Designing an antibody Fv against acyl carrier protein

The target is acyl carrier protein from Pseudomonadota: MSESTLETIREIMIDVFDLDDDFELTADTSADDIDEWDSLSHIRLVVAVERQFGIKFKNSEIEGLKNVGELVSVIDGKLG

The starting Fv, with its heavy (H:) and light (L:) chains each numbered sequentially: VH: EVQLQQSGTVLARPGTSVKMSCKASGYTFTKYFIHWVKQRPGQGLEWIGSINPRNGNTNYKQKFKGKAKLTAVTSASTAYMEVNSLTNEDSAVYYCTRLGVPGALDYWGQGTLVTVSA VL: DIQMTQTTSSLSASLGDRVTIGCRASQDIVDILNWYQQKPDGAVRLLIYYASKLASGVPSRFSGSGSGTHFSLTISNLEQEDIGTYFCHQDFSSLFTFGSGTKLEIK

Predicted complex (target, then binder):
């Protein structure tokens, strides 16, 4: 799991979910840990990640993600 | 502080090419896409395309494919745009801008004025 | 491509006024809509992202609203420094588009 990918995701999620700068975001963080993570903010997150990394997600790749670590792994796989 | 410093005004003849620069400072250059935007005199903003400085991958608006070429030199933290086969329609101010978090164009260069005249 | 429409090309207002600038998208873009200010000297800065979130360093007299296809930018207590042209922008698609701009003048 790329540390720089995780840090970029952290910055995106802080802005998308309006989190405090000191929010503890780790690879184990899930939607259950973030009250602000709902169906609308999920769309913002996906679009922001796609634009920031220059990638395009398939629905199968984002459905069923359990935590941030899985998201980072999908991103790293697409980057190469 | 984040800055995008663009190269100076260009006076060019029709049929020639121009290459302009956008030097980034105050952040990790490879972390964010650089986008380019055209503005003709008295007109609005028109998106040209983008480059990922990390790997050189580009995305262009269709009308600019083959007309504009985006490159980046990571060791110099500088992005470039070359516009070829210049005509009067290419007379414009060209901005470089950074796609920041959360995916908005959060920092803009000062613009490069290109004037094409016979 | 997603077309962004700003039907008002220019408007004049007095110091202290409240002005509202509209923008429409040709399809649903949720709230992934940004606003930029271009000063008379050509300088451009980000004002609003996600339709309503204020960018860093932007005065609170600027606000944004809307979702879907209809969006607006409001400037309360208009000041001399607010002269300029205001553009909406969508990055919902990887093919970015801007509105045509609304020029704001102080009368």
């Amino acid at each position: 799991m790329s540390e720089s990918t995780l840090e970029t995701i952290r910055e995106i999620m802080i802005d998308v979910f309006d989190l405090d700068d000191d929010f503890e975001l780790t690879a184990d963080t899930s939607a259950d840990d973030i009250d602000e993570w709902d169906s609308l903010s999920h769309i913002r997150l996906v679009v922001a990640v796609e634009r920031q990394f220059g990638i395009k997600f398939k629905n199968s790749e984002i459905e069923g993600l359990k935590n941030v670590g899985e998201l980072v792994s999908v991103i790293d796989g697409k980057l190469g | 502080e984040v800055q995008l410093q663009q190269s100076g005004t260009v006076l060019a003849r029709p049929g020639t090419s121009v290459k302009m620069s956008c030097k980034a400072s105050g952040y990790t250059f490879t972390k964010y896409f650089i986008h380019w935007v055209k503005q003709r005199p008295g007109q609005g903003l028109e998106w040209i395309g983008s480059i990922n400085p990390r790997n050189g991958n580009t995305n262009y608006k269709q009308k600019f494919k083959g007309k504009a070429k985006l490159t980046a030199v990571t060791s110099a933290s500088t992005a470039y745009m070359e516009v070829n086969s210049l005509t009067n329609e290419d007379s414009a101010v060209y901005y470089c801008t950074r796609l920041g978090v959360p995916g908005a164009l959060d920092y803009w260069g000062q613009g490069t004025l290109v004037t094409v005249s016979a | 491509d997603i077309q962004m429409t700003q039907t008002t090309s220019s408007l004049s207002a007095s110091l202290g006024d409240r002005v509202t600038i509209g923008c429409r998208a040709s399809q649903d873009i949720v709230d992934i809509l940004n606003w930029y200010q271009q000063k008379p000297d050509g300088a451009v800065r980000l004002l609003i992202y996600y339709a309503s979130k204020l960018a860093s360093g932007v005065p609170s007299r600027f606000s944004g609203s809307g979702s879907g296809t209809h969006f607006s930018l409001t400037i309360s207590n208009l000041e001399q420094e607010d002269i300029g042209t205001y553009f909406c922008h969508q990055d919902f698609s990887s093919l970015f588009t801007f509105g045509s701009g609304t020029k704001l003048e102080i009368k």

All structures and binding effects here are computed, and only experiments could confirm them.

1. What happens if we mutate L:Tyr50 to Arg in CDR-L2? Prediction: a large loss of affinity relative to the starting design, which remains the parent. The tyrosine lies against target Val16 and Arg44, and the mutant has no reliable modelled pose. A plausible cause is repulsion between the new arginine and target Arg44.

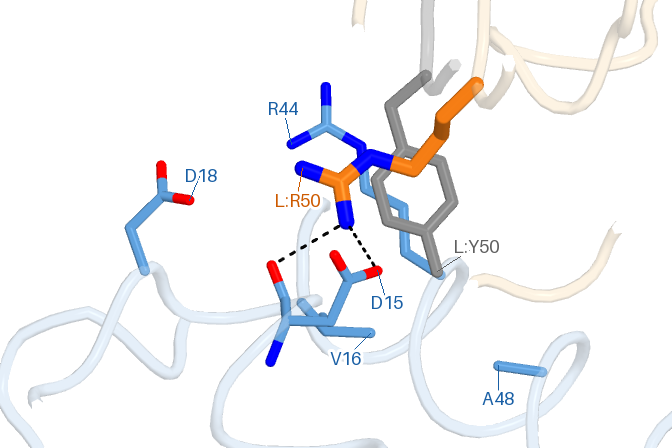
L:Tyr50 to Arg, with the old side chain gray, the new one orange, and target residues including Val16 and Arg44 blue. Throughout, dashed lines are the polar contacts of just the one model drawn; the text goes by what most predictions agree on, which may be fewer bonds.

2. What about pairing H:Lys31 to Leu in CDR-H1 with H:Pro102 to Tyr in CDR-H3? Prediction: computed affinity falls steeply, and the parent stays. The lysine forms a salt bridge with target Glu11 and a backbone hydrogen bond to target Gln52, while the proline rests on target Asp15. Leucine cannot keep that bridge, but with two mutations and an uncertain pose, neither can be singled out.

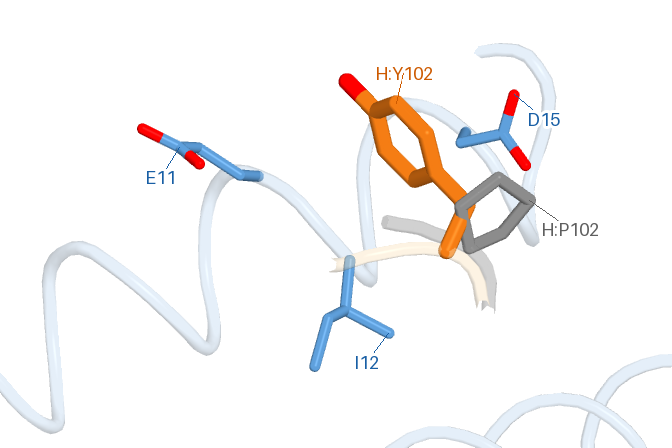
H:Pro102 to Tyr beside target Glu11, Ile12 and Asp15.

3. How does H:Asn52 to Ile in CDR-H2 fare? Prediction: it is computed to be strongly unfavorable and is dropped. The asparagine only grazes target Phe53, and the mutant cannot be placed with confidence. So slight a contact does not explain the loss.

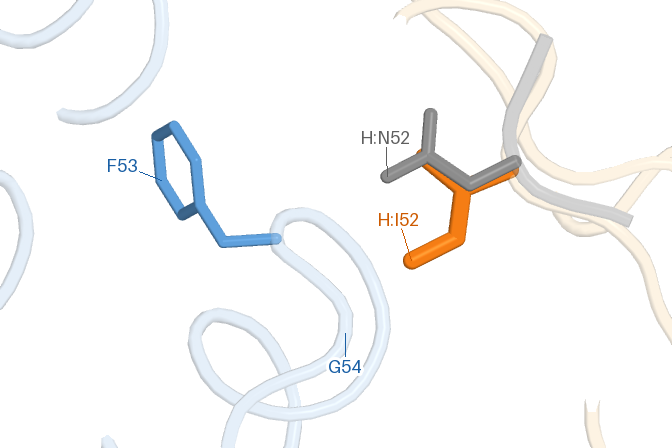
H:Asn52 to Ile near target Phe53 and Gly54.

4. What follows from changing L:Asp31 to Gln in CDR-L1? Prediction: modelled binding is greatly reduced, so the aspartate stays. It forms a salt bridge with target Arg44, which neutral glutamine cannot reproduce. No dependable pose emerges, suggesting that this charge pair helps position the antibody.

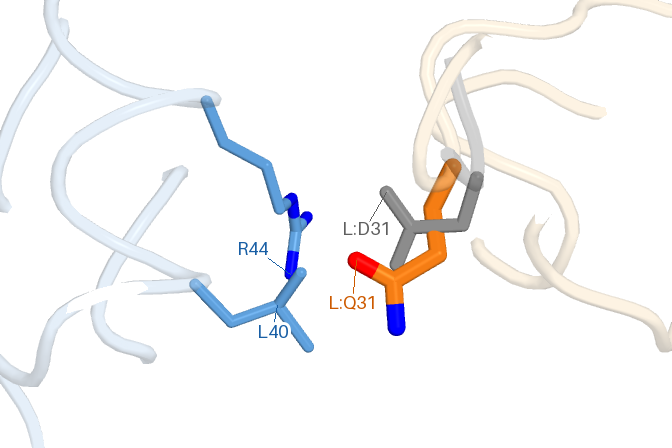
L:Asp31 to Gln with target Leu40 and Arg44.

5. Which way does L:Ser93 to Tyr in CDR-L3 move things? Prediction: binding is essentially unchanged, and the parent is retained. Both residues merely brush target Arg51, so the ring finds little to do. Elsewhere, packing is lost between H:Pro102 and target Asp15 and between L:Ile32 and target Val47, without an evident net cost.

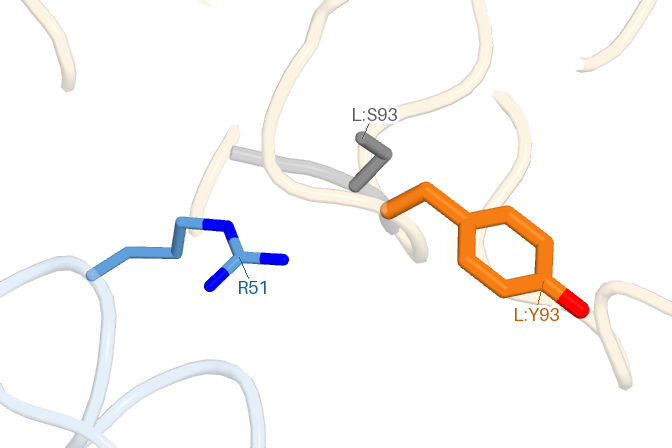
L:Ser93 to Tyr near target Arg51.

6. What does one added hydroxyl do, with L:Phe96 to Tyr in CDR-L3? Prediction: computed affinity falls, and phenylalanine stays. Its ring sits against target Arg51, whereas the tyrosine design has no well-defined pose. The hydroxyl may lack room or a hydrogen-bonding partner.

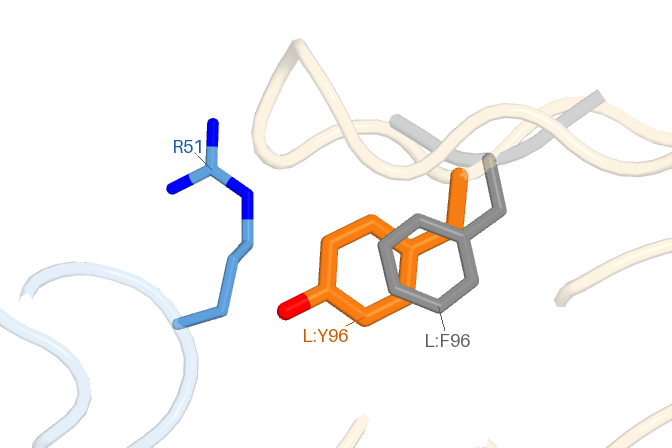
L:Phe96 to Tyr beside target Arg51.

7. Suppose we mutate H:Phe33 to Gln in CDR-H1? Prediction: the exchange is computed to be about neutral and is not carried forward. The ring covers target Gln52, Phe53 and Gly54; glutamine instead hydrogen bonds to the backbone of target Arg51. L:Tyr49 also gains a hydrogen bond to target Asp15, so polar contacts may offset the lost packing.

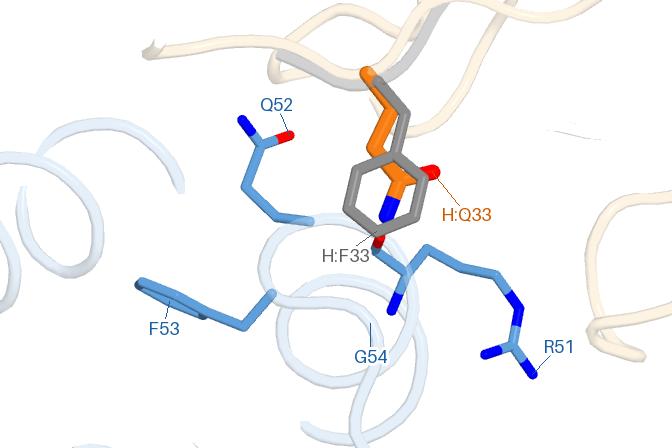
H:Phe33 to Gln alongside target Arg51 through Gly54.

8. How do H:Gly100 to Ser in CDR-H3 and L:Asp31 to Arg act together? Prediction: a large loss, leaving the parent in place. The glycine lightly touches target Gln52, and the mutant's pose is unresolved. Arginine replaces the acidic partner of target Arg44 with a like charge. Design 4 suggests that losing this bridge could suffice, though the serine's share is unknown.

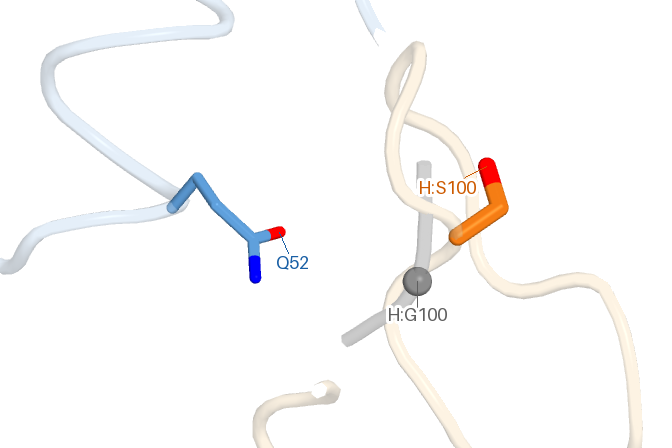
H:Gly100 to Ser near target Gln52.

9. What should we expect from H:Arg54 to Tyr in CDR-H2? Prediction: modelled binding is reduced, and arginine is kept. It makes only glancing contact with target Leu79, and the tyrosine design yields no trustworthy pose. These contacts leave the cause open.

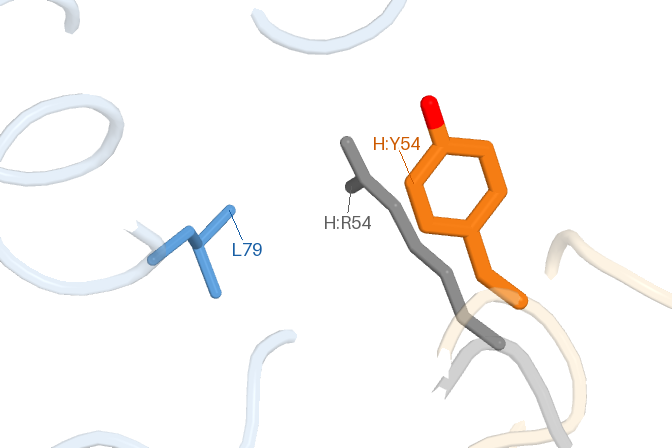
H:Arg54 to Tyr near target Leu79.

10. And if H:Lys31 to Asp comes with H:Gly100 to Asn? Prediction: the pair is computed to be highly unfavorable and is discarded. Aspartate would face target Glu11 with a like charge where lysine makes a salt bridge, and asparagine might crowd the loop near target Gln52. No reliable pose is found, and either mutation could be responsible.

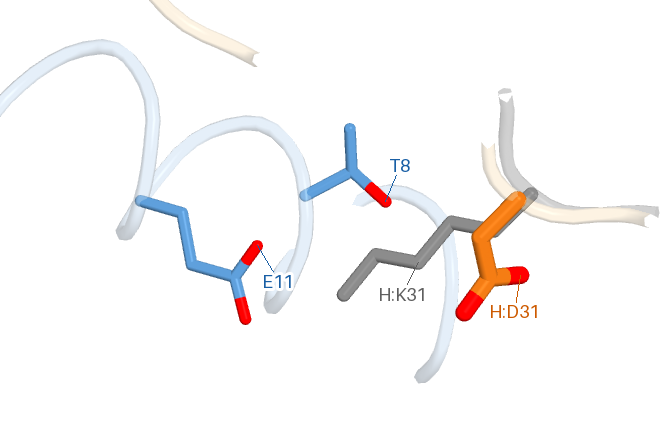
H:Lys31 to Asp with target Thr8 and Glu11.

11. What comes of H:Gly103 to Ser in CDR-H3? Prediction: computed affinity rises, and this design becomes the parent. Glycine has no consistent target contact, while serine nestles against target Ala48. A backbone hydrogen bond to target Gln52 passes from H:Lys31 to H:Gly100. The added packing, or a less flexible loop, may outweigh the closer approach of two positive charges, L:Lys53 and target Arg44.

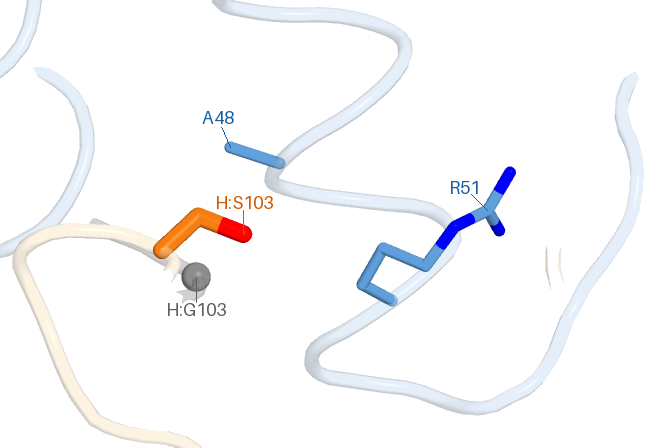
H:Gly103 to Ser beside target Ala48 and Arg51.

12. What if H:Phe33 to Leu is combined with the framework mutation L:Tyr49 to Ser? Prediction: a large gain, and both mutations pass into the parent. Leucine keeps the packing on target Phe53 and Gly54, while H:Tyr32 takes over against target Gln52. New hydrogen bonds join H:Asn52 to the backbone of target Phe53 and H:Arg54 to target Thr5. Serine gives up the tyrosine's hydrogen bond to target Asp15. Also lost are the H:Gly100 bond to target Gln52, L:Val30 packing on target Ile43, and the L:Lys53 salt bridge with target Asp18. The smaller side chains may let the heavy chain settle closer, but neither mutation can be credited alone.

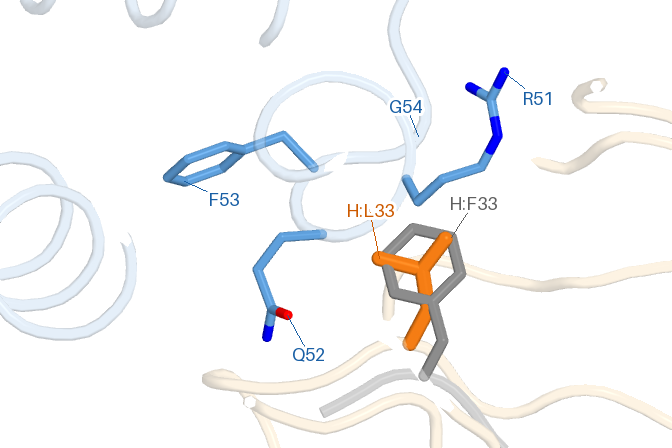
H:Phe33 to Leu alongside target Arg51 through Gly54.

13. How does the interface respond to H:Leu99 to Asn in CDR-H3? Prediction: modelled binding is reduced, so leucine stays. It presses against target Arg51, whereas asparagine only skims that residue and target Gln52. H:Val101 shifts from target Asp15 to Glu11 and Gln52, and H:Tyr32 and H:Ser103 lose their packing. A nonpolar side chain probably suits the arginine's hydrocarbon stem better.

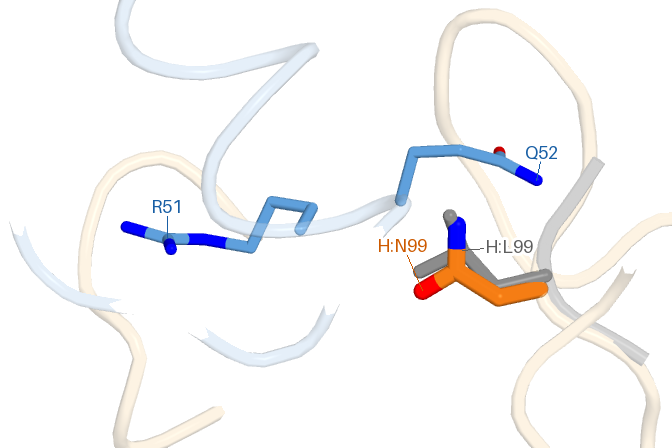
H:Leu99 to Asn with target Arg51 and Gln52.

14. Back in CDR-L2, what does L:Tyr50 to Asn do? Prediction: it is computed to be favorable, giving a new parent. By now the tyrosine only grazes target Asp15, Val16 and Ala48. Asparagine keeps just the light touch on Asp15, and H:Ser103 loses its packing on target Ala48, so no new contact explains the gain. Set beside design 1, this suggests that a small neutral residue suits the site better than a long positive one, although the parents differ.

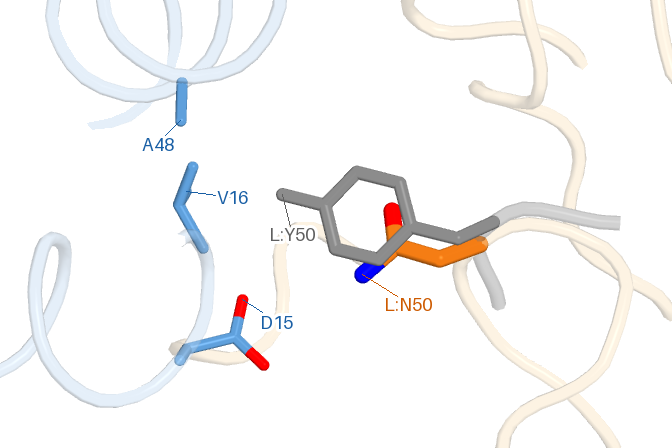
L:Tyr50 to Asn near target Asp15, Val16 and Ala48.

15. What do L:Val30 to Met and L:Ile32 to Phe bring to CDR-L1? Prediction: affinity stays about level, and the parent stands. Methionine packs against target Leu40, Ile43 and Arg44, which valine scarcely reaches. Phenylalanine keeps isoleucine's contact with target Val47 and adds Arg44 and Ala48. The backbone hydrogen bond to target Gln52 moves from H:Lys31 to H:Leu99. The cost of accommodating larger side chains may cancel the extra packing.

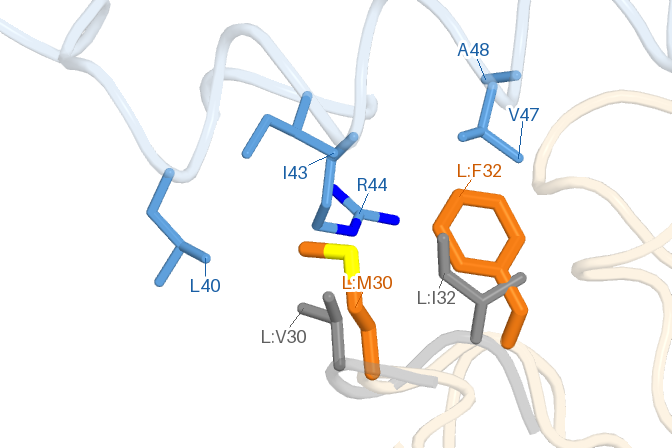
L:Val30 to Met and L:Ile32 to Phe with target Leu40, Ile43, Arg44, Val47 and Ala48.

16. Where does L:Ser93 to Arg lead? Prediction: computed affinity falls sharply, and serine is retained. Either residue makes a backbone hydrogen bond to target Arg51, but a neighboring bond to it shifts from L:Phe92 to L:Ser94, and the bond to target Gln52 moves from H:Lys31 to H:Leu99. Since bulky tyrosine is tolerated in design 5, positive charge near target Arg51 seems a likelier cause than size.

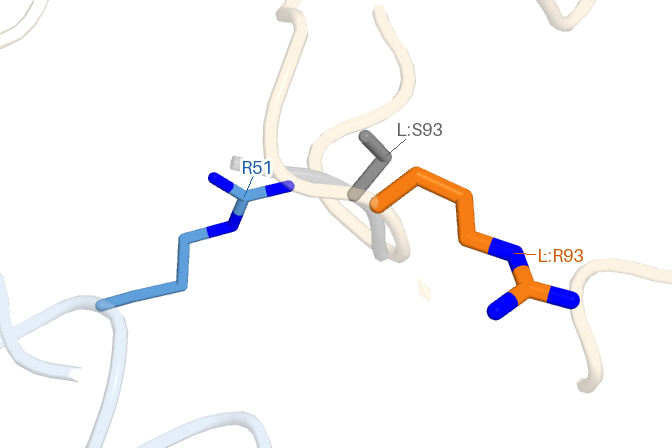
L:Ser93 to Arg near target Arg51.

Design 14 is the best overall, with a large predicted gain over the start. It carries H:Phe33 to Leu, H:Gly103 to Ser, L:Tyr49 to Ser and L:Tyr50 to Asn, and its interface is modelled with confidence.

Its sequence is: VH: EVQLQQSGTVLARPGTSVKMSCKASGYTFTKYLIHWVKQRPGQGLEWIGSINPRNGNTNYKQKFKGKAKLTAVTSASTAYMEVNSLTNEDSAVYYCTRLGVPSALDYWGQGTLVTVSA VL: DIQMTQTTSSLSASLGDRVTIGCRASQDIVDILNWYQQKPDGAVRLLISNASKLASGVPSRFSGSGSGTHFSLTISNLEQEDIGTYFCHQDFSSLFTFGSGTKLEIK

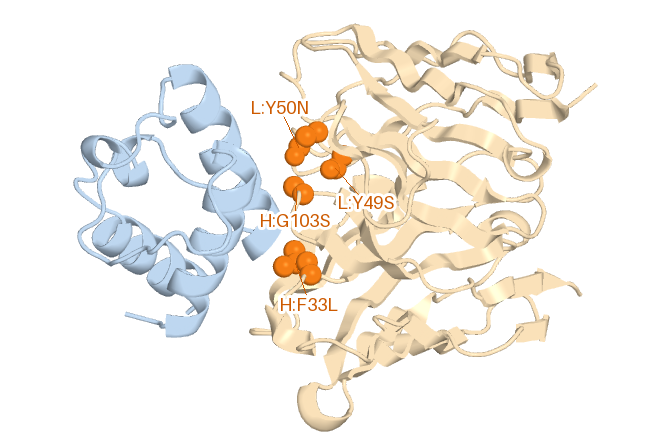
The final complex, with the target pale blue, the binder pale orange and the mutated side chains as orange spheres.

What, then, does this target want? The predictions favor complementary charges: H:Lys31 with target Glu11, L:Asp31 with target Arg44 and, in the final model, H:Arg54 with target Asp76 and L:Lys53 with target Asp15. They favor nonpolar H:Leu99 and L:Phe96 around target Arg51, which is also held by backbone hydrogen bonds from L:Asp91, L:Phe92 and L:Ser93. Hydrophobic L:Ile32 and L:Phe92 cover target Val47, H:Val101 and H:Pro102 lie on the helix bearing target Asp15, and target Phe53 receives packing from H:Leu33 and a hydrogen bond from H:Asn52.

Small polar residues are favored at H:103 and L:50, as is L:Ser49 when paired with H:Leu33. The predictions argue against breaking the salt bridge to target Arg44, placing arginine beside target Arg44 or Arg51, and making the side chains that enclose Arg51 more polar. Extra bulk in CDR-L1 adds contacts without a predicted gain.